A lone phenylalanine, the only aromatic residue of the site, sat on a helix beside a surface built mostly from strands. That surface belonged to our target, a DUF971 domain-containing protein from a Chloroflexota bacterium.

The target sequence was: MMQITWEGGHVSSYRGEQLRWACPCAECRGEAGAPGRLSRVRNLPDEELRIQDVTLVGQYALQIRFDSGHATGLYSFSYLRSLDRADRPG

The binder, a nanobody, began as: QVQLVESGGGLAQAGGSLRLSCAASGRTSSGGVSAWFRQPPGKEREFVAAGFLAVGVTYYADSVKGRFTISRDNAKNTVYLQMNSLKPEDTAVYYCAADYDSTNIRLYNYAYWGQGTQVTVSS

Modelled complex:
């Protein structure tokens, strides 16, 4: 489980499956005129959902590697904040 | 270079709490990665928690999520592990680790390690 503490003290929590399904990379989300890989599947194996490591990129984003080797998503802090507001788990 | 010293270990009851401290001395920085690992009796050392604490990003093993919190007191150059809702399975030697030049939270190997502090949780 990954957490971010924002200015003001609010804490967001992110599960591996949430981050995997929200991966912002072109392969997962698709590009203009082509649907992404994740729009064509309903389930992913556990190794695609389990975080292997997290890398801080440019101090403004996180690169997240999953046990499957998928690591092409670059999650900006603004994007991660928007996920918390739109899909806040209980 | 850098020396890490854990303290705060001891005996706790199941359901109880402990706070571990990791005091750093030598040439440290506010950046990089701080982490906690543990070695249960007869088992290999395993990842517990880590963070890019200067930017408020933390990551927890599934076995401790929701119960443990890693944090830092910048004024004291000390990293903490707050352990709540302790279980007998949390019994282990706990190690703090750090890598002040890293931008990667790893589930293994860090540049600096403490000597460990024993935590024992009885039922």
């Amino acid at each position: 489980m990954m957490q971010i503490t924002w200015e003001g003290g609010h804490v967001s929590s992110y599960r591996g499956e949430q981050l995997r399904w929200a991966c912002p990379c072109a392969e997962c989300r698709g590009e203009a005129g082509a649907p992404g890989r994740l729009s064509r599947v309903r389930n992913l194996p556990d190794e695609e959902l389990r975080i292997q490591d997290v890398t801080l990129v440019g101090q403004y984003a996180l690169q997240i590697r999953f046990d499957s080797g998928h690591a092409t998503g670059l999650y900006s802090f603004s994007y991660l904040r928007s996920l918390d507001r739109a899909d806040r788990p209980g | 270079q850098v020396q890490l010293v854990e303290s705060g270990g001891g005996l706790a009851q199941a359901g109880g709490s402990l706070r571990l401290s990791c005091a750093a001395s030598g040439r440290t920085s506010s950046g990089g990665v701080s982490a906690w690992f543990r070695q249960p009796p007869g088992k290999e050392r395993e990842f517990v928690a880590a963070g890019f604490l200067a930017v408020g990003v933390t990551y927890y093993a599934d076995s401790v999520k929701g119960r443990f919190t890693i944090s830092r007191d910048n004024a004291k150059n000390t990293v903490y592990l707050q352990m709540n809702s302790l279980k007998p399975e949390d019994t282990a030697v706990y190690y703090c680790a750090a890598d002040y030049d890293s931008t990667n939270i790893r589930l293994y190997n860090y540049a600096y390690w403490g000597q460990g502090t024993q935590v024992t949780v009885s039922s």

Every structure and effect on binding described here came from computer prediction, and none from a laboratory measurement. Numbering ran sequentially along each chain, with no antibody scheme.

In the starting model, the binder's CDR2 and adjoining framework paired with the backbone of target Met1, Gln3 and Thr5, while CDR3 paired with target Val54 and Leu56. Each variant was made from the best design so far, which I'll call the working design.

## Thr58 to Val

The first variant changed binder Thr58 to Val, at a CDR2 position whose backbone hydrogen-bonded to that of target Gln3. The change was predicted to be neutral and was not kept. Valine preserved the bond and rested against Gln3, while binder Val57 gained contact with target Ile4. The threonine hydroxyl seemed dispensable.

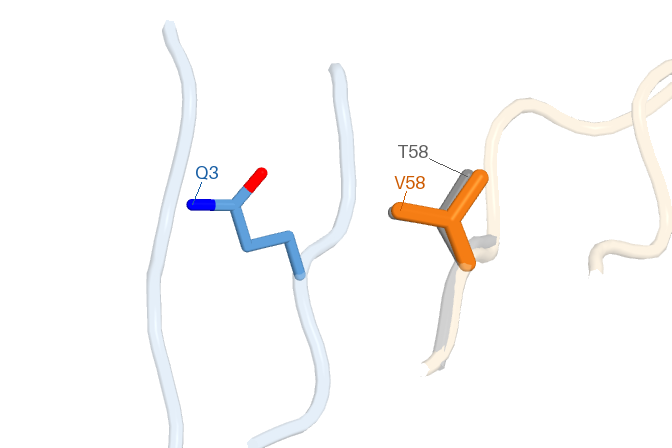
Binder Thr58 to Val beside target Gln3, with the old side chain gray, the new one orange and the target blue. The close-ups each come from a single predicted structure, whose polar contacts are dashed; the text goes by what most predictions agree on, which may be fewer bonds.

## Phe52 to Trp

Binder Phe52, in CDR2, lay against target Val54, Thr55 and Leu56. Changing it to Trp was strongly disfavored by the calculation. No reliable binding arrangement emerged, perhaps because the larger double ring could not fit against that strand.

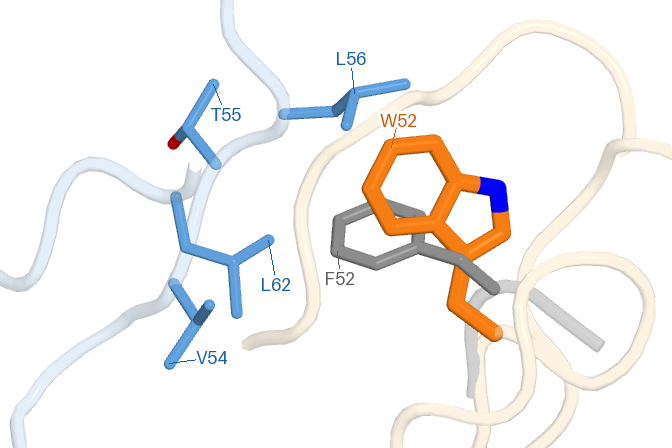
Binder Phe52 to Trp, with target Val54, Thr55, Leu56 and Leu62.

## Ile105 to His

In CDR3, binder Ile105 paired its backbone with that of target Val54. With His in its place, the variant ranked far lower, and the model could not place the nanobody with confidence. A polar ring was probably a poor substitute for a branched hydrocarbon beside this pairing.

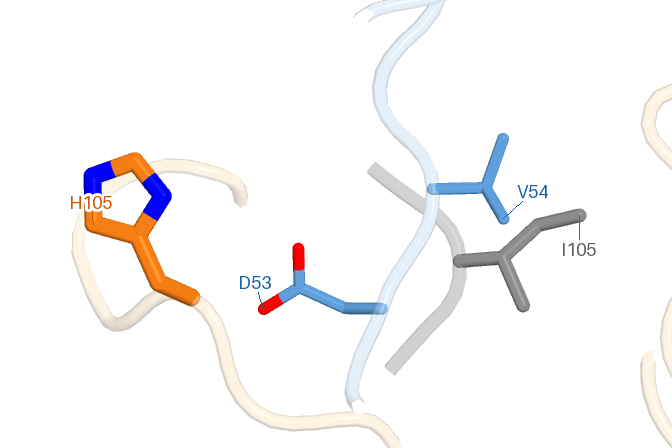
Binder Ile105 to His, laid onto the earlier design's pose, with target Asp53 and Val54.

## Gly56 to Arg

Next came binder Gly56 to Arg, where CDR2 made a main-chain hydrogen bond with target Thr5. The ranking hardly moved, and glycine stayed. Arginine retained the bond and added contact with Thr5, suggesting that there was room for a side chain but little reward for one.

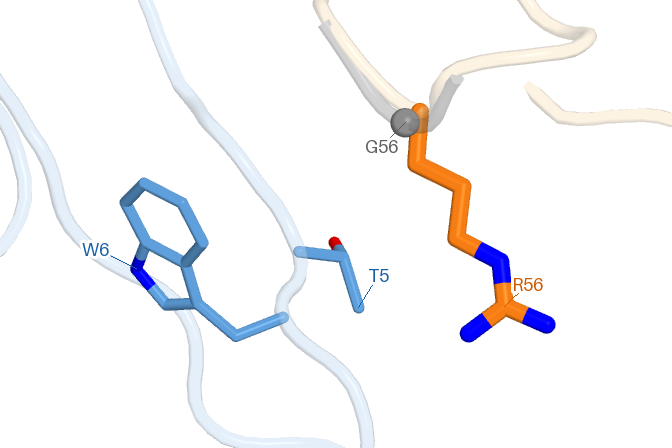
Binder Gly56 to Arg, with target Thr5 and Trp6.

## Tyr59 to Asn

Binder Tyr59, in CDR2, covered a hydrophobic patch of target Met1, Met2 and Ile51. Replacing it with Asn brought a large predicted loss and left the binding geometry uncertain. A short, polar amide presumably could not cover those greasy side chains as the ring had.

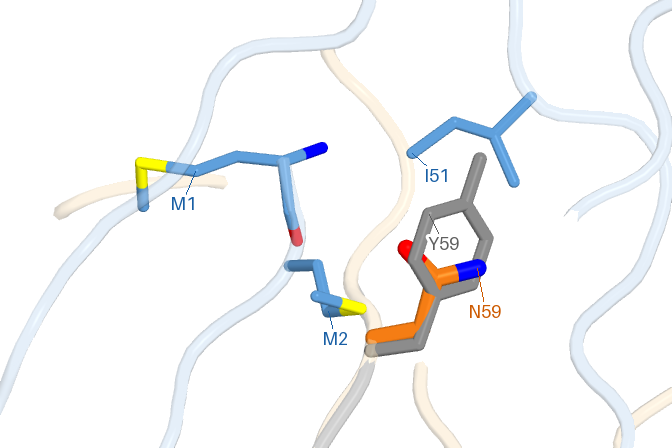
Binder Tyr59 to Asn, with target Met1, Met2 and Ile51.

## Ile105 to Val

Changing binder Ile105 to Val removed a single carbon from the backbone partner of target Val54. This was predicted to be deleterious. The backbone bond survived, so the contacts did not explain the loss, although the extra hydrophobic bulk of isoleucine may have helped seat the loop.

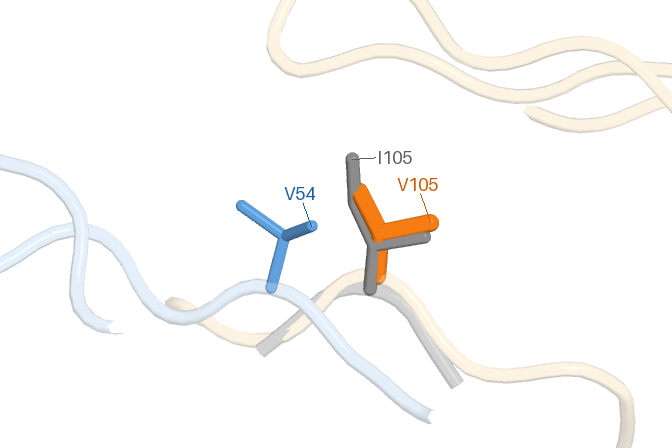
Binder Ile105 to Val, with target Val54.

## Tyr59 to Met

This variant changed binder Tyr59 to Met, replacing the ring that met target Met1, Met2 and Ile51. It ranked about level with the working design, which kept its tyrosine. Methionine still touched target Met2 and traded the other contacts for target Val54. A sizable hydrophobic surface apparently mattered more here than aromaticity.

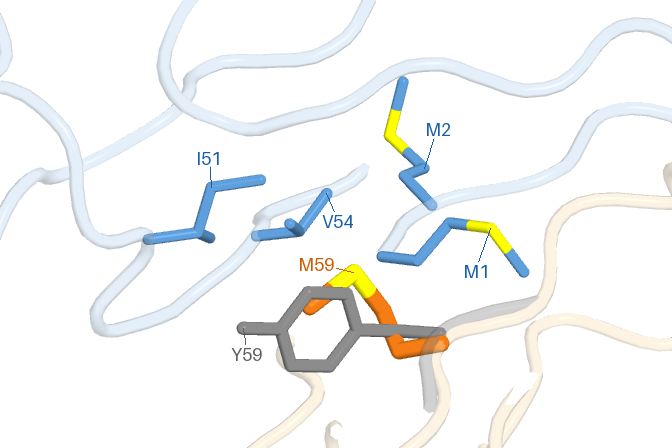
Binder Tyr59 to Met, with target Met1, Met2, Ile51 and Val54.

## Asn104 to Tyr

Binder Asn104, in CDR3, hydrogen-bonded to target Thr55 and to the backbone of target Val54. The change to Tyr was predicted to destabilize the complex severely. Tyrosine leaned on Thr55 without those bonds, and its ring seemed a poor exchange for polar interactions.

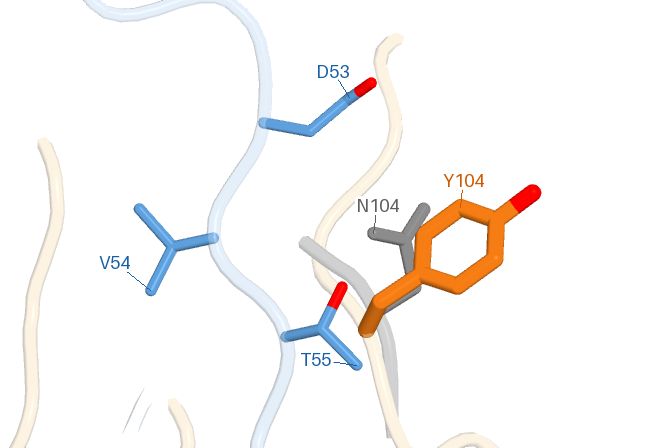
Binder Asn104 to Tyr, with target Asp53, Val54 and Thr55.

## Val57 to Glu

Binder Val57, in CDR2, nestled among target Met2, Leu62 and that lone phenylalanine, Phe77. Changing it to Glu was heavily disfavored, and the calculation settled on no dependable complex. The likely cause was the cost of taking a charged carboxylate out of water and into a nonpolar pocket.

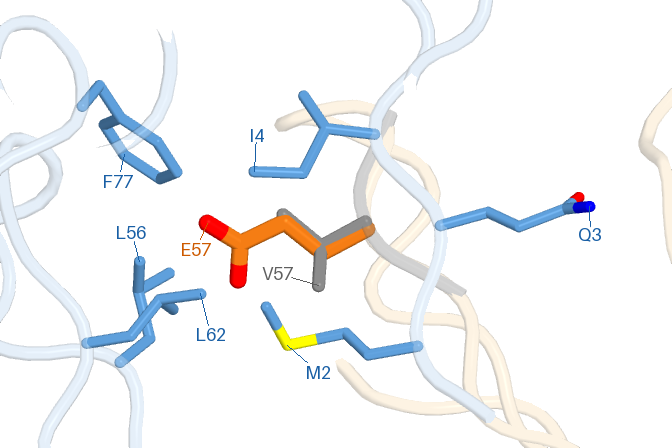
Binder Val57 to Glu, laid onto the earlier design's pose, with target residues including Met2, Leu62 and Phe77.

## Val57 to Ile

Binder Val57 to Ile added a carbon in the same pocket of target Met2, Leu62 and Phe77. The variant ranked lower. Isoleucine reached Leu62 and Phe77 but no longer Met2, and binder Val55 lost contact with target Leu56. Even a little extra bulk seemed to disturb how CDR2 sat.

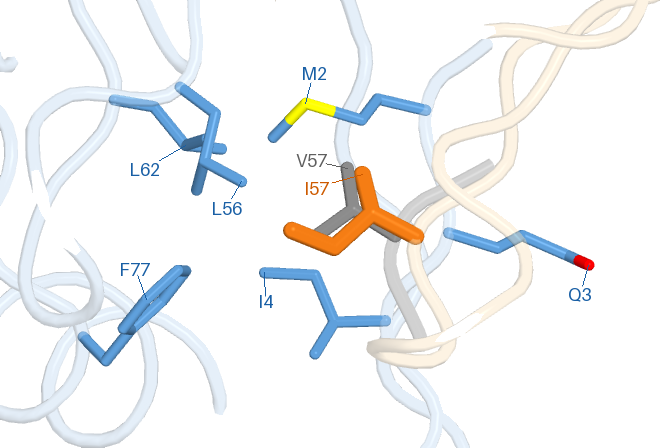
Binder Val57 to Ile, with target residues including Met2, Leu56, Leu62 and Phe77.

## Phe52 to Leu

Binder Phe52 to Leu replaced the ring lying along target Val54, Thr55 and Leu56. The change was predicted to be beneficial and entered the working design. Leucine only grazed target Leu56, but binder Thr103 gained a hydrogen bond to that residue's backbone. Taken with the tryptophan result, this suggested that a smaller side chain relieved crowding and let CDR3 settle.

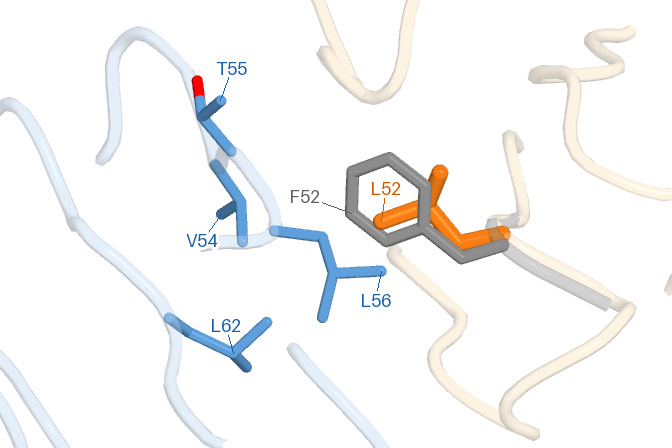
Binder Phe52 to Leu, with target Val54, Thr55, Leu56 and Leu62.

## Asn104 to Arg

In the updated working design, binder Asn104 rested on target Asp53 and hydrogen-bonded to it and to target Thr55. Changing it to Arg produced a predicted gain, which was carried forward alongside Leu52. Arginine gave up the Thr55 bond but stayed against Asp53 and formed a salt bridge with it. That pairing of opposite charges plausibly accounted for the gain.

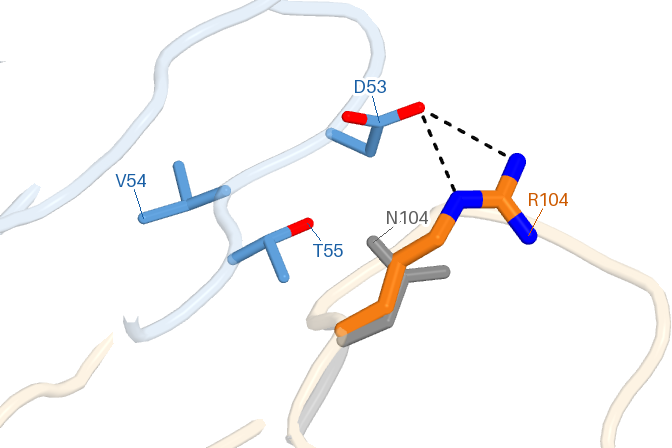
Binder Asn104 to Arg, with target Asp53, Val54 and Thr55.

## Gly56 to His

Binder Gly56 to His revisited the backbone partner of target Thr5. The predicted effect was neutral, so glycine remained. Like arginine at this position, histidine held the bond and lay against Thr5, again suggesting that the main chain did the useful work.

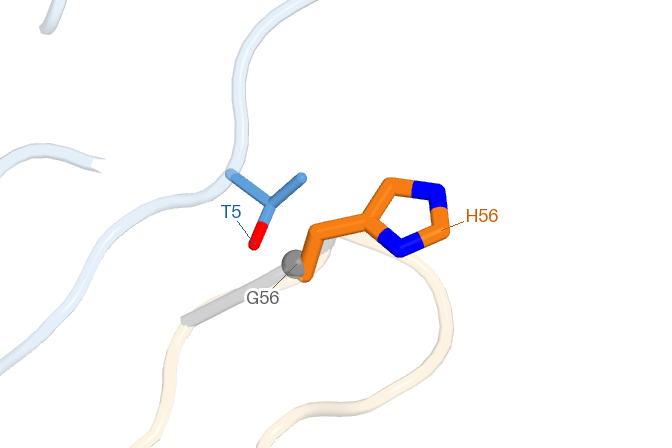
Binder Gly56 to His, with target Thr5.

## Ile105 to Thr

Binder Ile105, still paired with target Val54, was changed to Thr. A large predicted loss followed. Yet threonine kept the pairing and added a hydrogen bond to the Val54 backbone, while binder Tyr59 gained one to the backbone of target Ile51. Binder Arg104 also came near the like-charged target Arg65. Repulsion may have contributed, but losing isoleucine's hydrophobic shape better fitted all the changes at this position.

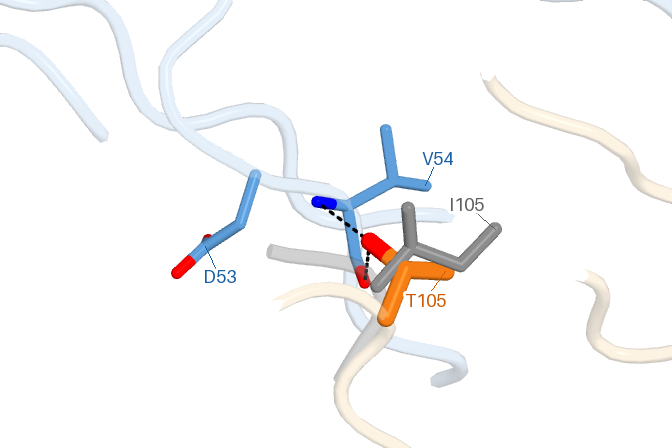
Binder Ile105 to Thr, with target Asp53 and Val54.

## Arg104 to Phe

Binder Arg104 to Phe put an aromatic ring where the salt bridge to target Asp53 had been. The variant ranked far lower, with no trustworthy placement on the target. As with tyrosine, a ring appeared unable to replace the polar contacts made here.

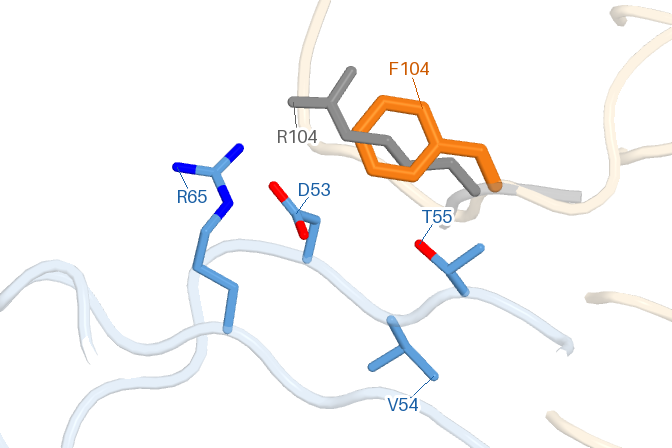
Binder Arg104 to Phe, with target Asp53, Val54, Thr55 and Arg65.

## Arg106 to Val

Binder Arg106, in CDR3, only brushed target Gln52 and Asp53. Changing it to Val left the ranking essentially unchanged, and arginine was retained. Valine's contacts were just as faint, suggesting a peripheral position. Binder Arg104 again approached target Arg65, this time without an evident penalty.

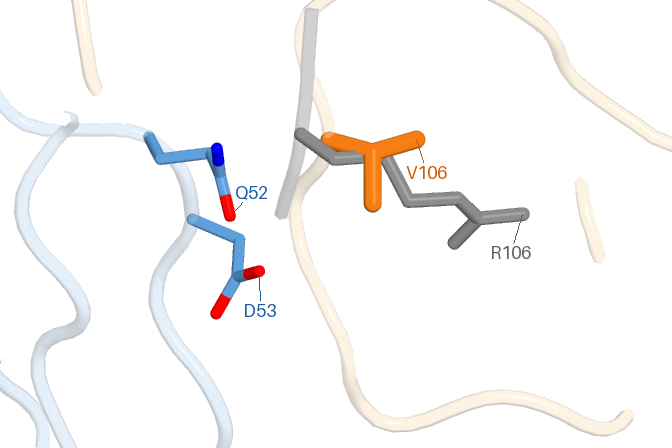
Binder Arg106 to Val, with target Gln52 and Asp53.

## Thr58 to Asn

Binder Thr58 to Asn placed an amide side chain on the backbone partner of target Gln3. The calculation neither favored nor disfavored it, and it was set aside. The main-chain bond persisted, apparently indifferent to the swap.

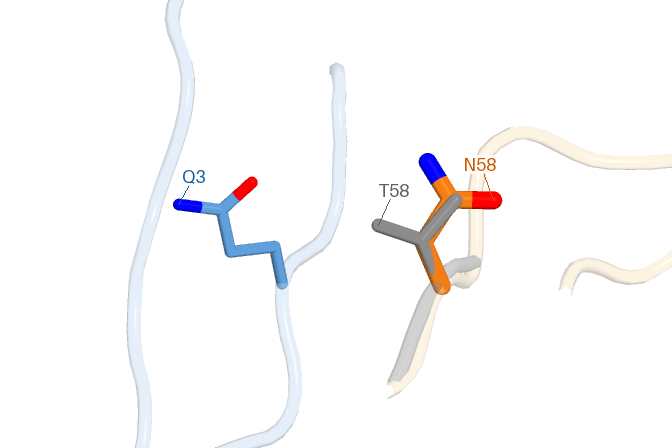
Binder Thr58 to Asn, with target Gln3.

## Leu107 to Phe

Binder Leu107, in CDR3, made only glancing contact with target Ile51 and Gln52. The change to Phe was predicted to stabilize the complex and joined the working design. The ring settled against Gln52, probably because its broad face reached a surface that leucine had merely skimmed.

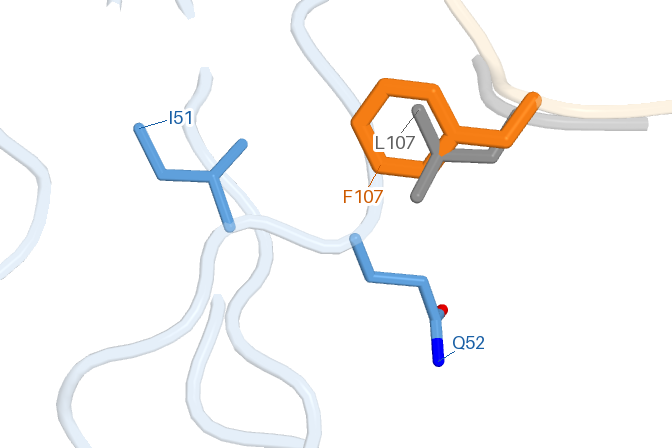
Binder Leu107 to Phe, with target Ile51 and Gln52.

## Thr58 to Ser

Binder Thr58 to Ser removed a methyl group opposite target Gln3. This was predicted to be neutral, and threonine stayed. Serine kept the backbone bond to Gln3, as valine and asparagine had, which likely explained the tolerance.

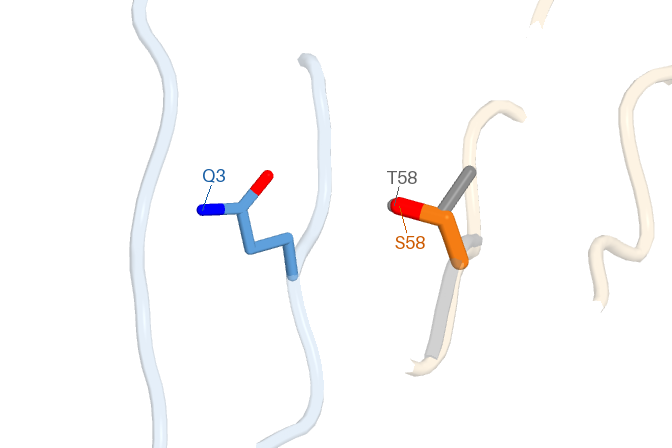
Binder Thr58 to Ser, with target Gln3.

## What this target asked of a binder

The best design overall combined Phe52 to Leu, Asn104 to Arg and Leu107 to Phe. It ranked far higher than the starting nanobody, and its interface was predicted with confidence.

Its sequence was: QVQLVESGGGLAQAGGSLRLSCAASGRTSSGGVSAWFRQPPGKEREFVAAGLLAVGVTYYADSVKGRFTISRDNAKNTVYLQMNSLKPEDTAVYYCAADYDSTRIRFYNYAYWGQGTQVTVSS

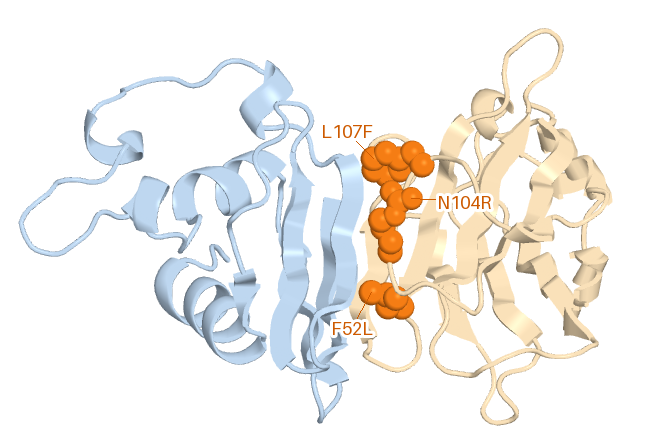
The whole final complex, with the target pale blue, the binder pale orange and the side chains that differ from the start as orange spheres.

The modelled interface rested on backbone pairing. Binder Gly56, Thr58 and Tyr60 met target Thr5, Gln3 and Met1, while binder Thr103 and Ile105 met target Leu56 and Val54. The changes tried at binder positions 56 and 58 made little difference, as did the one at peripheral position 106.

Around that pairing, the predictions favored hydrophobic side chains of particular sizes. They preferred a small valine at binder position 57, against target Met2, Leu62 and Phe77, and tyrosine or methionine at binder position 59, over target Met2. Elsewhere on the binder, they favored leucine over an aromatic ring at 52, isoleucine at 105, and phenylalanine at 107, against target Gln52. Binder position 104 did best with a positively charged arginine facing target Asp53.

The predictions argued against extra bulk at binder positions 52 and 57, a negative charge at 57, a short polar residue at 59, aromatic rings at 104, and smaller or more polar residues at 105. Added contacts alone did not ensure a predicted gain, and the favored side chains were those whose size and chemistry appeared to suit their own patch of the target.